The target was an HTH hxlR-type domain-containing protein from Actinomycetes.

Target sequence: MAARGGCKAVVADKWSMRVVSDLGAGPRRFTDLKRGLEGISQRMLTVTLRSLERDGIVTRTVLQVMPPNVTYELTPMGTAMLEAATPLLRWSTDYLPRITEARADYDARPGD

Starting nanobody, numbered sequentially along the chain: QVQLQESGGGLVQAGGSLRLSCVASGRTISSDYNVWFRQAPGKERKFVAAILGRITDYAESVKGRFTISRDNAKNTVHLQMNSLKPEDTAVYYCHSLDLATGEHYWGKGTQVTVSS

A model of the two together, with the target as the first chain:
């Protein structure tokens, strides 16, 4: 994946892919996202969503009701990002046994 | 402690259907990369189907016959298997990949046997 700062940072960010994946199932309110993303702080989710919105990956919608209803949703760019990730994820799961074996072989080498 | 528990396997005649379920406990899997694998006796484990958000992916050998889905309210992934063939006989494993940590979680498997 080619990167110029922002895009590379989004892919490398711990929480970005989890947020995008969760939104891949449909629009979500902040509290729904926080509940589904175990271990994320409110601050971290806020920062992550702002970054994704700024990059055009996520859109934020505010309904004019009392109290205001805020939802988050993937843009077409966000959906395309998720689609682009699946071949790499498939590779990683297919190769996990071989990676594990390679690590064991490496770790079993004499210290010198 | 994270656990994945498969169910729904069994013996079925060729042309029949089965629905596998994988219930997760100890973590929410709605944002994970969820995969079904299968392993026939004496063969390597092979990819069957995966789901990420609403995006699905299938091995060529099962396209049009199998459907993966996820019920986030029940923390469960399903595999609907239609038009079953004897070559679908295998132990089917549920898998979940945590995208933040890279941790892989596996179920113990459920046997599917398709007789002619």
């Amino acid at each position: 994946m080619a990167a110029r700062g922002g895009c590379k940072a989004v892919v490398a960010d711990k929480w970005s892919m989890r947020v995008v994946s969760d939104l891949g199932a449909g629009p979500r309110r902040f509290t729904d996202l926080k509940r589904g993303l175990e271990g994320i702080s409110q601050r971290m989710l806020t920062v992550t969503l702002r970054s994704l919105e700024r990059d055009g990956i996520v859109t934020r919608t505010v309904l004019q009701v009392m109290p205001p209803n805020v939802t988050y949703e993937l843009t077409p760019m966000g959906t395309a990002m998720l689609e682009a990730a699946t071949p790499l994820l498939r590779w990683s799961t297919d190769y996990l046994p071989r990676i594990t074996e390679a690590r064991a072989d490496y770790d079993a080498r004499p210290g010198d | 402690q994270v656990q994945l528990q498969e169910s729904g396997g069994g013996l079925v005649q060729a042309g029949g259907s089965l629905r596998l379920s994988c219930v997760a406990s100890g973590r929410t899997i709605s944002s994970d990369y969820n995969v079904w694998f299968r392993q026939a006796p004496g063969k390597e484990r092979k990819f069957v189907a995966a789901i990420l958000g609403r995006i699905t992916d299938y091995a060529e050998s099962v396209k049009g016959r199998f459907t993966i889905s996820r019920d986030n309210a029940k923390n469960t992934v399903h595999l609907q298997m239609n038009s079953l063939k004897p070559e679908d006989t295998a132990v089917y494993y549920c898998h979940s990949l945590d995208l933040a940590t890279g941790e892989h979680y596996w179920g113990k498997g459920t046997q599917v046997t398709v007789s002619s």

All structures and outcomes here are computed predictions, untested by experiment.

## Mutant 1

The starting design, the first incumbent, received S31A/I55Q/L97M/A100E. Its Ser31 touched target Arg18 and Asp22, while its Ile55 met target Leu82 and Glu83. Binder Leu97 grazed target Leu89, Ser92 and Thr93, and binder Ala100 met target Lys14 and Arg18.

The mutant ranked lower. Ala31 kept a backbone hydrogen bond to target Ser21 but lost Asp22, and Gln55 lost target Leu82. Met97 rested on target Leu89, and Glu100 kept alanine's partners. Thinner packing at positions 31 and 55 may have been responsible.

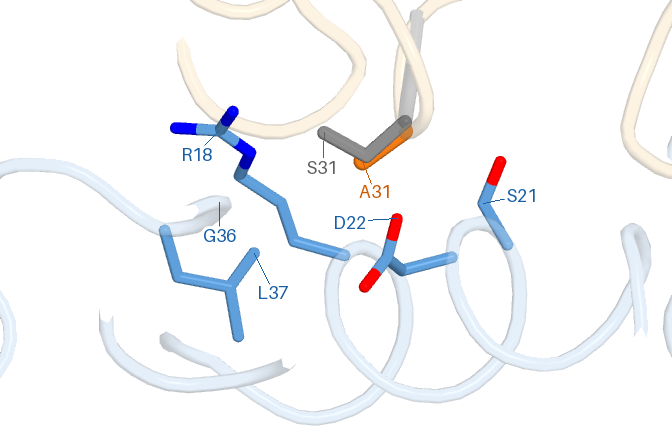
S31A, with the old side chain gray, the new one orange, and target Arg18, Ser21, Asp22, Gly36 and Leu37 blue. These views use one predicted model apiece and draw its polar contacts as dashes; only those that persist from model to model count as bonds in the text.

## Mutant 2

S31D/Y33K/L52I/L97G revisited Ser31 and Leu97. It also replaced Tyr33, which lay across target Leu89, Arg90 and Thr93, and Leu52, which touched target Leu82, Thr86 and Leu89.

Predicted binding was far weaker, and the nanobody could not be placed reliably. A charged lysine plausibly made a poor substitute for a ring covering target Leu89, although any of the changes could have contributed.

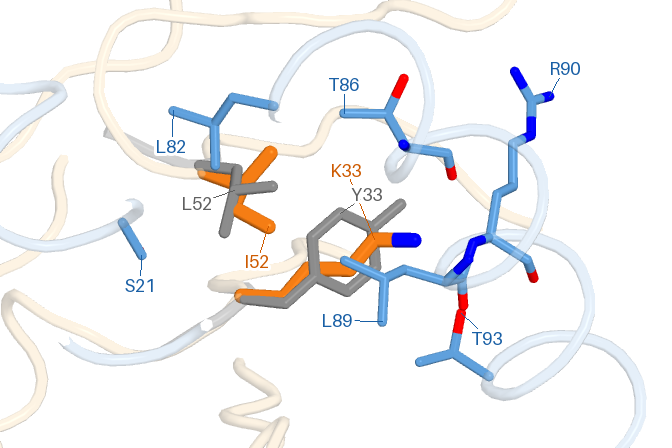
Y33K and L52I laid onto the incumbent's pose, near target Leu82, Thr86, Leu89, Arg90 and Thr93.

## Mutant 3

S30Q/Y33T altered two CDR1 residues: Ser30, hydrogen-bonded to target Asp22, and Tyr33, over target Leu89, Arg90 and Thr93.

The pair scored far below the incumbent, with no dependable binding geometry. Threonine retained a hydroxyl but probably lacked the reach and broad face of tyrosine. The cost of replacing Ser30 could not be separated.

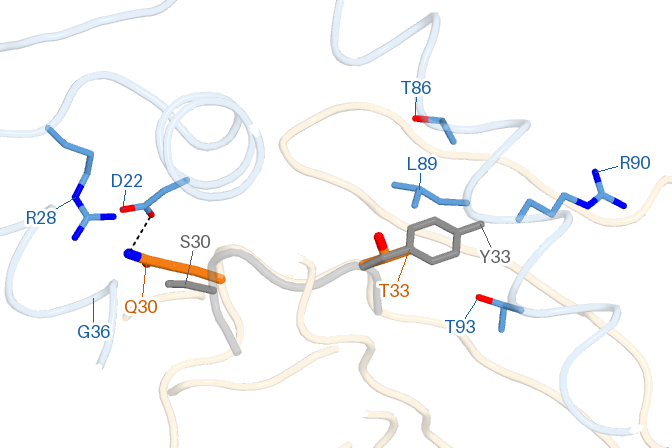
S30Q and Y33T with target Asp22, Leu89, Arg90 and Thr93.

## Mutant 4

R54K/I55Y changed CDR2. Arg54 lay against target Gly24, their backbones hydrogen-bonded, and Ile55 touched target Leu82 and Glu83.

These changes were expected to hurt. Lys54 preserved the old interactions, as did Tyr55, which also reached target Thr79 and hydrogen-bonded to its backbone. The contacts did not explain the decline.

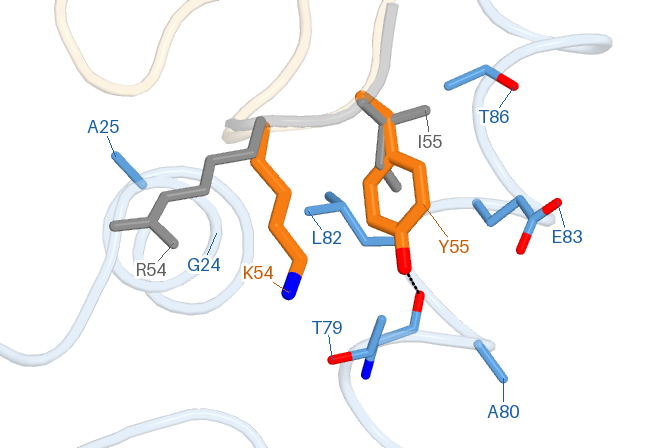
R54K and I55Y with target Gly24, Thr79, Leu82 and Glu83.

## Mutant 5

G53A/A100G added a methyl group in CDR2 and removed one in CDR3. Gly53 only skimmed target Ser21, Gly24, Ala25 and Leu82, whereas Ala100 rested against target Lys14 and Arg18.

The mutant ranked higher and became the incumbent. Ala53 settled against target Gly24, Gly100 kept only faint contact, and binder Arg54 lost its backbone bond to target Gly24. The new methyl may have filled a small gap, though glycine's flexibility in CDR3 could also have mattered.

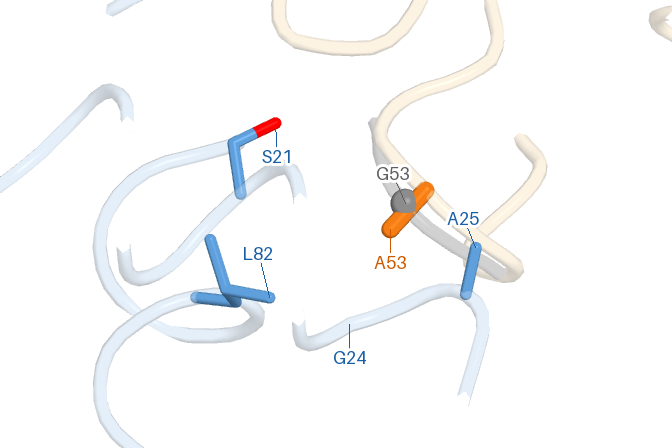
G53A with target Ser21, Gly24, Ala25 and Leu82.

## Mutant 6

Next came Y33D/D57F/A59S/L99I. Target Arg90 was touched by binder Tyr33, salt-bridged by Asp57 and brushed by Ala59. Binder Leu99 sat against target Met17 and Leu89.

The combination was computed to be strongly unfavorable and gave no trustworthy complex. Placing a carboxylate by the target's nonpolar Leu89 while removing one near its Arg90 probably mismatched both sites.

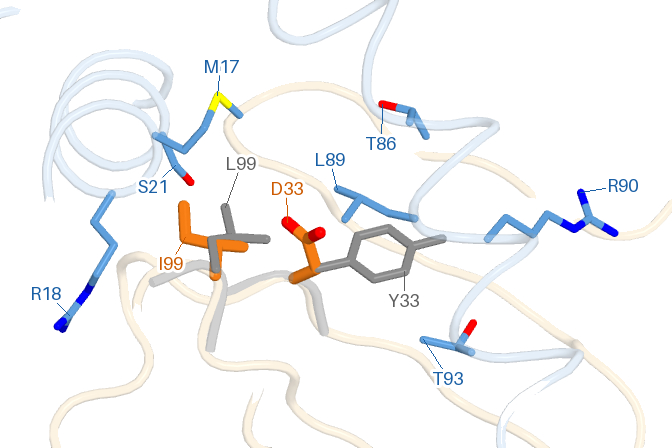
Y33D and L99I laid onto the incumbent's pose, near target Met17, Leu89, Arg90 and Thr93.

## Mutant 7

G26S/R27V/Y33I/L52I replaced Gly26, at the fringe of target Glu38, and Arg27, near the like charge of target Arg18. Binder Tyr33 still covered target Leu89, Arg90 and Thr93, and Leu52 touched target Leu82.

The mutant ranked far lower, and its placement was uncertain. Any relief of charge repulsion was apparently outweighed. Hydrophobicity alone may not have sufficed at position 33, although L52I was also a suspect.

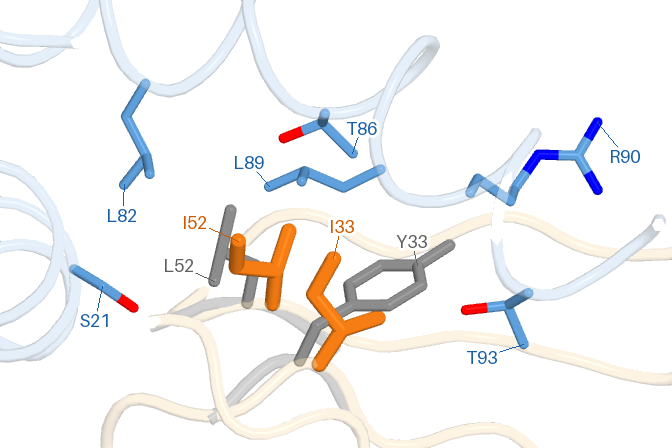
Y33I and L52I with target Leu82, Thr86, Leu89, Arg90 and Thr93.

## Mutant 8

G26Y/S31H/L52M/A53S changed Gly26 near target Glu38, Ser31 against target Arg18 and Asp22, Leu52 against target Leu82, and Ala53 against target Gly24.

Predicted binding was weaker. His31 left target Arg18 for Gly36 and Leu37, Met52 added target Leu89, and Tyr26 found no lasting partner. Ser53 hydrogen-bonded to the target backbone at Ser21, Gly24 and Ala25, while binder Ser30 lost its bond to target Asp22. The bulkier histidine may have shifted CDR1, and the new hydrogen bonds may not have repaid the cost of displacing water.

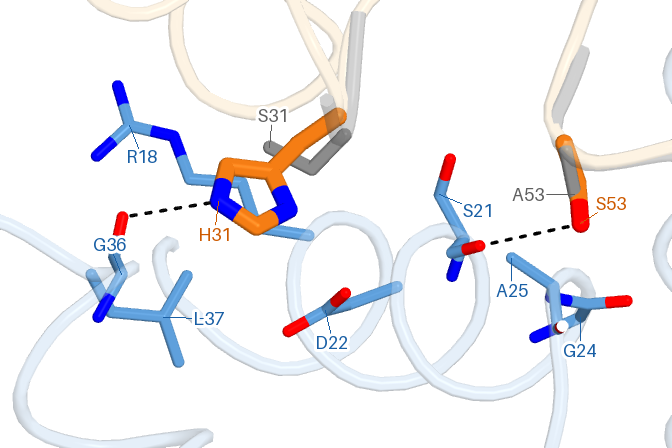
S31H and A53S with target Arg18, Ser21, Asp22, Gly24, Ala25 and Gly36.

## Mutant 9

L52I/D57Y replaced the leucine touching target Leu82 and the aspartate paired with target Arg90.

This mutant scored far below the incumbent. Ile52 still met target Leu82, Tyr57 traded the salt bridge for packing and a hydrogen bond with target Thr86, and binder Leu97 gained target Leu89. Losing negative charge near target Arg90 was one plausible cause, and isoleucine's branching close to the backbone was another.

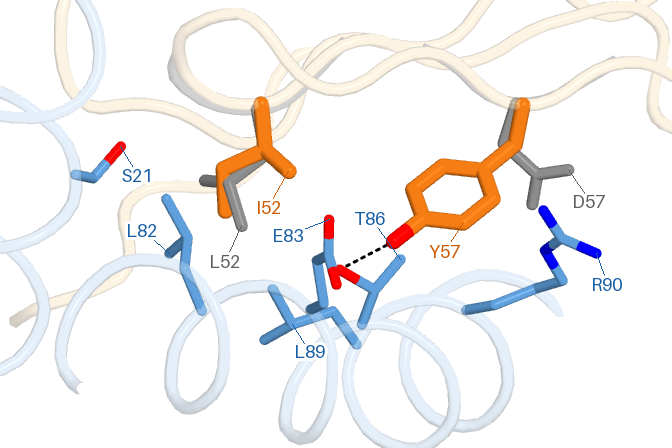
L52I and D57Y with target Leu82, Thr86, Leu89 and Arg90.

## Mutant 10

G26L/R27I/I55Y/L97H spanned all three loops. Gly26 and Arg27 lay near target Glu38 and Arg18, respectively. Ile55 touched target Leu82 and Glu83, and Leu97 grazed target Leu89, Ser92 and Thr93.

The set was expected to hurt badly. No reliable structure emerged to show why, although I55Y had also appeared in an earlier lower-ranking mutant.

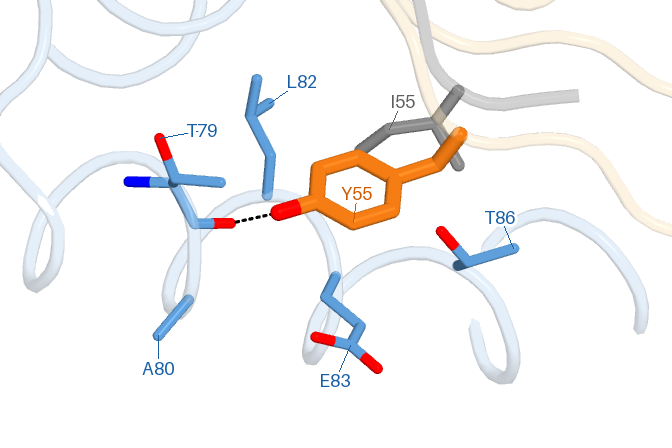
I55Y with target Thr79, Leu82, Glu83 and Thr86.

## Mutant 11

S31R/Y33N/D57L/D98E altered Ser31, beside target Arg18 and Asp22, and Tyr33, over target Leu89, Arg90 and Thr93. Binder Asp57 and Asp98 formed salt bridges with target Arg90 and Arg18, respectively.

Predicted binding was much weaker, with no settled orientation. Losing both the ring and the acid around target Arg90 was probably costly, and binder Arg31 may have been repelled by target Arg18.

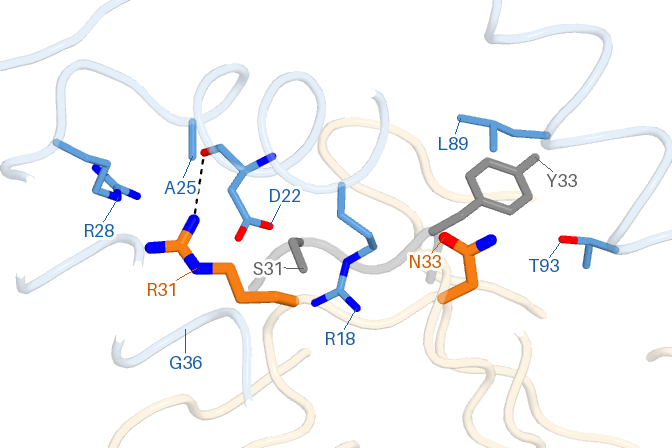
S31R and Y33N with target Arg18, Asp22, Leu89 and Thr93.

## Mutant 12

The changes were T28Q/R54F/I55L/Y58R. Thr28 bonded through its backbone to target Glu38, and Arg54 hydrogen-bonded to the backbone of target Ala25. Ile55 met target Leu82 and Glu83, and Tyr58 brushed target Arg90.

The mutant ranked lower. Gln28 kept its bond and added target Gly36, Leu55 retained both partners, and Arg58 made no persistent contact. Phe54 left target Ala25 for Gly24 and Thr79. A flexible, basic side chain may have suited position 54 better, but no change was isolated.

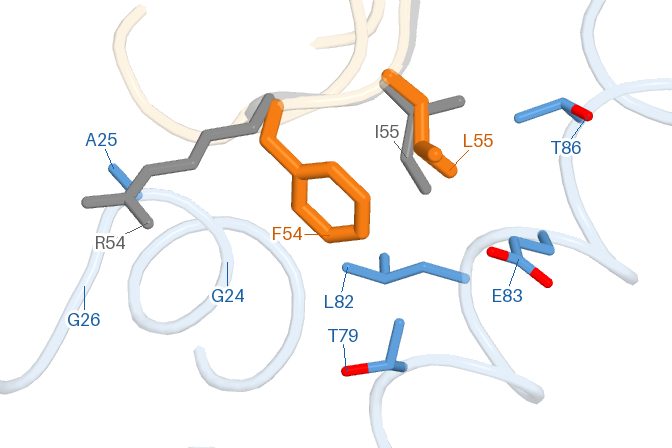
R54F and I55L with target Gly24, Ala25, Thr79, Leu82 and Glu83.

## Mutant 13

T28N/S31T/G102F/E103R replaced Thr28, bonded to target Glu38, and Ser31, which touched target Arg18 and Asp22 and bonded to Ser21. Binder Gly102 and Glu103 had no consistent partners.

It scored above the incumbent and took its place. Thr31 preserved serine's interactions, Phe102 grazed target Leu89, and Arg103 stayed unengaged. Asn28 lost the backbone bond and only brushed target Gly36, and binder Ser30 lost its bond to target Asp22. The contacts offered no clear explanation, though extra nonpolar surface at positions 31 and 102 may have contributed.

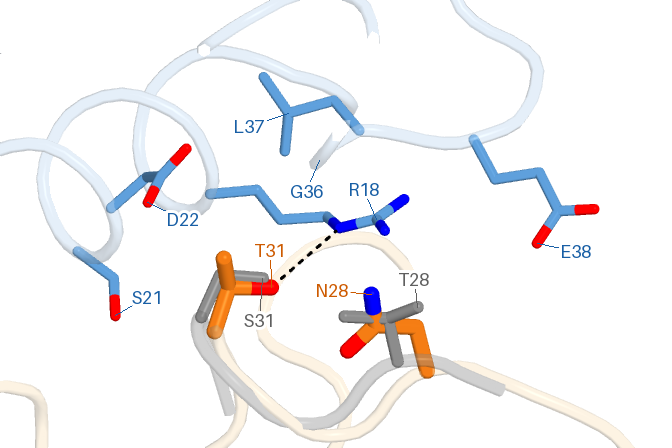
T28N and S31T with target Arg18, Ser21, Asp22, Gly36 and Glu38.

## Mutant 14

L52A/D57S/Y58N/L97I changed Leu52, against target Leu82 and Thr86, and Leu97, now against target Thr93. Binder Asp57 paired with target Arg90, which Tyr58 lightly touched.

The result was computed to be highly unfavorable, and the binding geometry was unresolved. Shortening Leu52 and neutralizing Asp57 plausibly removed packing and charge attraction together.

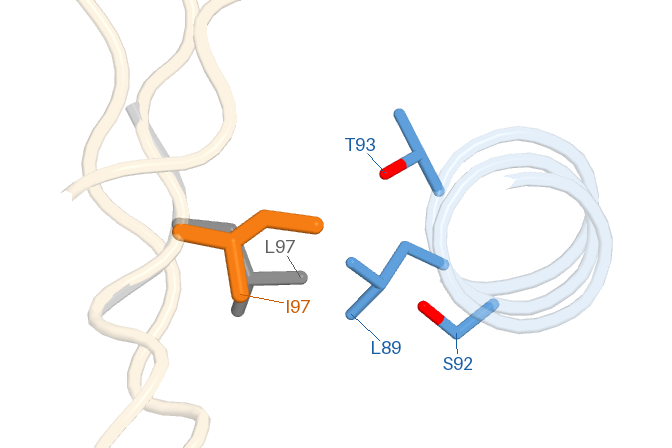
L97I with target Leu89, Ser92 and Thr93.

## Mutant 15

Y33H/D57N/Y58W/G100Y altered Tyr33, Asp57 and Tyr58, all around target Arg90, along with Gly100, which skimmed target Lys14 and Arg18.

The mutant ranked much lower and could not be positioned with confidence. Similar shapes may not have been enough: histidine offered a smaller, more polar ring than tyrosine, and asparagine lacked aspartate's charge. Added bulk at positions 58 and 100 could also have interfered.

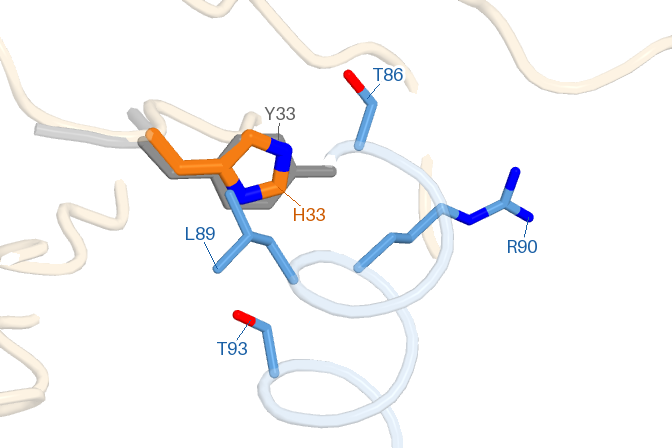
Y33H with target Thr86, Leu89, Arg90 and Thr93.

## Mutant 16

T31Y/L97R replaced Thr31, nestled against target Arg18 and Asp22, and Leu97, against target Thr93.

Predicted binding was far weaker. Tyr31 left target Arg18 and reached target Ala25 and Arg28, hydrogen-bonding to the latter. Arg97 bonded to target Ser92, but neither it nor binder Tyr33 now lay against target Thr93. The larger side chains seemed to gain polar contacts at the expense of central packing.

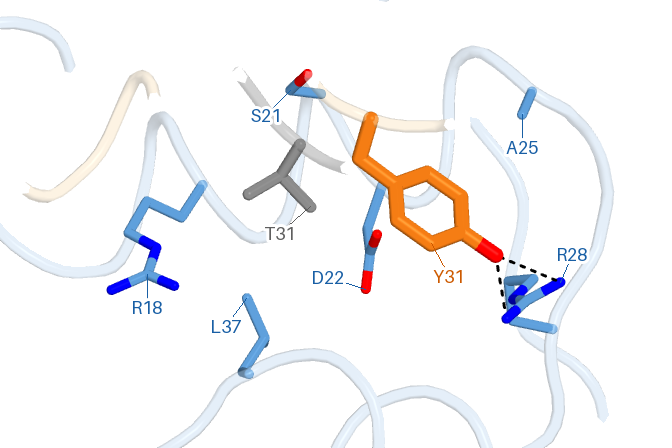
T31Y with target Arg18, Ser21, Asp22, Ala25 and Arg28.

## Mutant 17

D98S/L99E moved a negative charge one position along CDR3. In this incumbent Asp98 only grazed target Arg18, while Leu99 touched target Met17 and Leu89.

The pair was expected to hurt greatly. Ser98 had no stable partner, and binder Thr31 lost target Arg18. Glu99 hydrogen-bonded to target Ser21 and stayed beside Leu89 but lost Met17. Holding a carboxylate against this nonpolar patch probably cost more than the hydrogen bond returned.

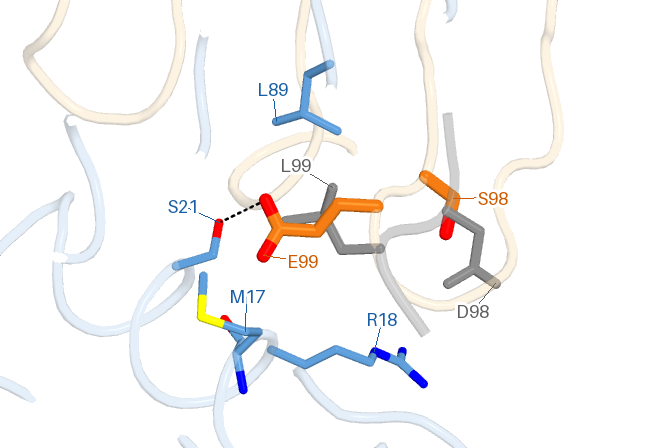
D98S and L99E with target Met17, Arg18, Ser21 and Leu89.

## Mutant 18

N34T/R54K/D57E/Y58F replaced Asn34, which had no regular target partner, and Arg54, which touched target Ala25 and bonded to its backbone. Binder Asp57 paired with target Arg90, and Tyr58 brushed it.

The mutant ranked higher and became the incumbent. Lys54 stayed against target Ala25 without the bond, and Glu57 exchanged the salt bridge for a hydrogen bond to target Thr86. Thr34 and Phe58 made no lasting contact, but binder Thr31, Val35 and Phe37 gained packing against target Ser21, Thr93 and Asp94, respectively. A subtle reseating of the nanobody may have explained the gain, and the salt bridge itself appeared dispensable.

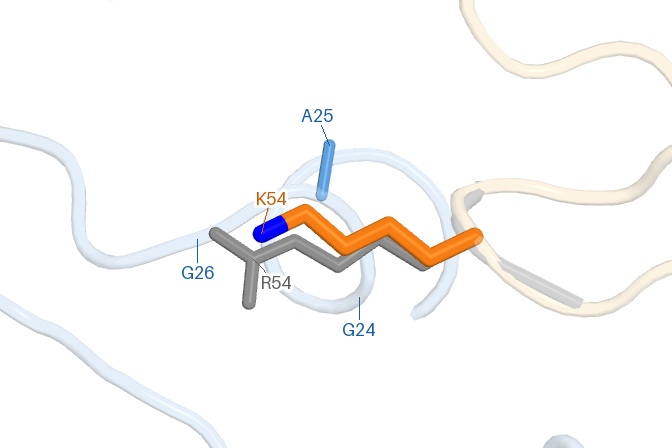
R54K with target Gly24, Ala25 and Gly26.

## The final design and what the predictions favored

Mutant 18 was the best overall and ranked far higher than the start. It carried G53A/A100G, T28N/S31T/G102F/E103R and N34T/R54K/D57E/Y58F, and its interface was predicted with confidence.

Final sequence: QVQLQESGGGLVQAGGSLRLSCVASGRNISTDYTVWFRQAPGKERKFVAAILAKITEFAESVKGRFTISRDNAKNTVHLQMNSLKPEDTAVYYCHSLDLGTFRHYWGKGTQVTVSS

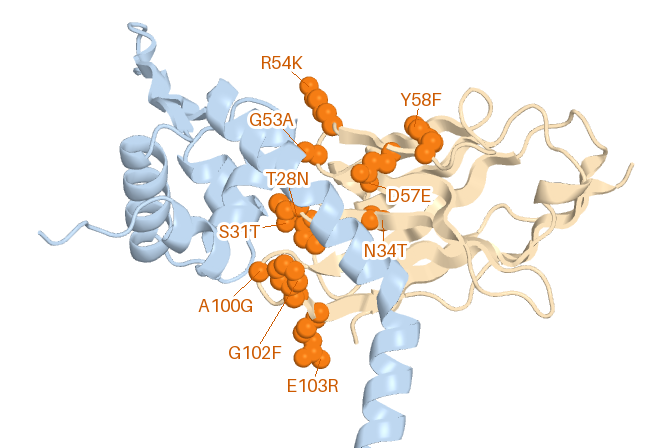
The final complex, with the target pale blue, the binder pale orange, and side chains differing from the start as orange spheres.

Because changes always came in groups, preferences at single positions remained inferences. The predictions favored aromatic and nonpolar cover for the target's helical surface from Leu82 to Leu96. Binder Tyr33 lay at its center, and every mutant replacing it ranked far lower. Leu52, Ile55, Leu97 and Leu99 completed that cover, supported by Val35, His95, Phe102 and His104. The unvaried framework contributed Phe37, Arg45, Phe47 and Trp106, plus a salt bridge from Glu44 to target Arg98.

Against the target's Arg18 to Ala25 stretch, the predictions favored compact binder residues, threonine at 31 and alanine at 53, with a basic side chain at 54. They also favored acids at binder positions 57, near target Thr86 and Arg90, and 98, which paired with target Arg18 in the final design. They disfavored mutants with bulk at 31, substitutions at 33, 52 or 55, a neutral residue at 57, or charge at 97 or 99, even when these brought new hydrogen bonds.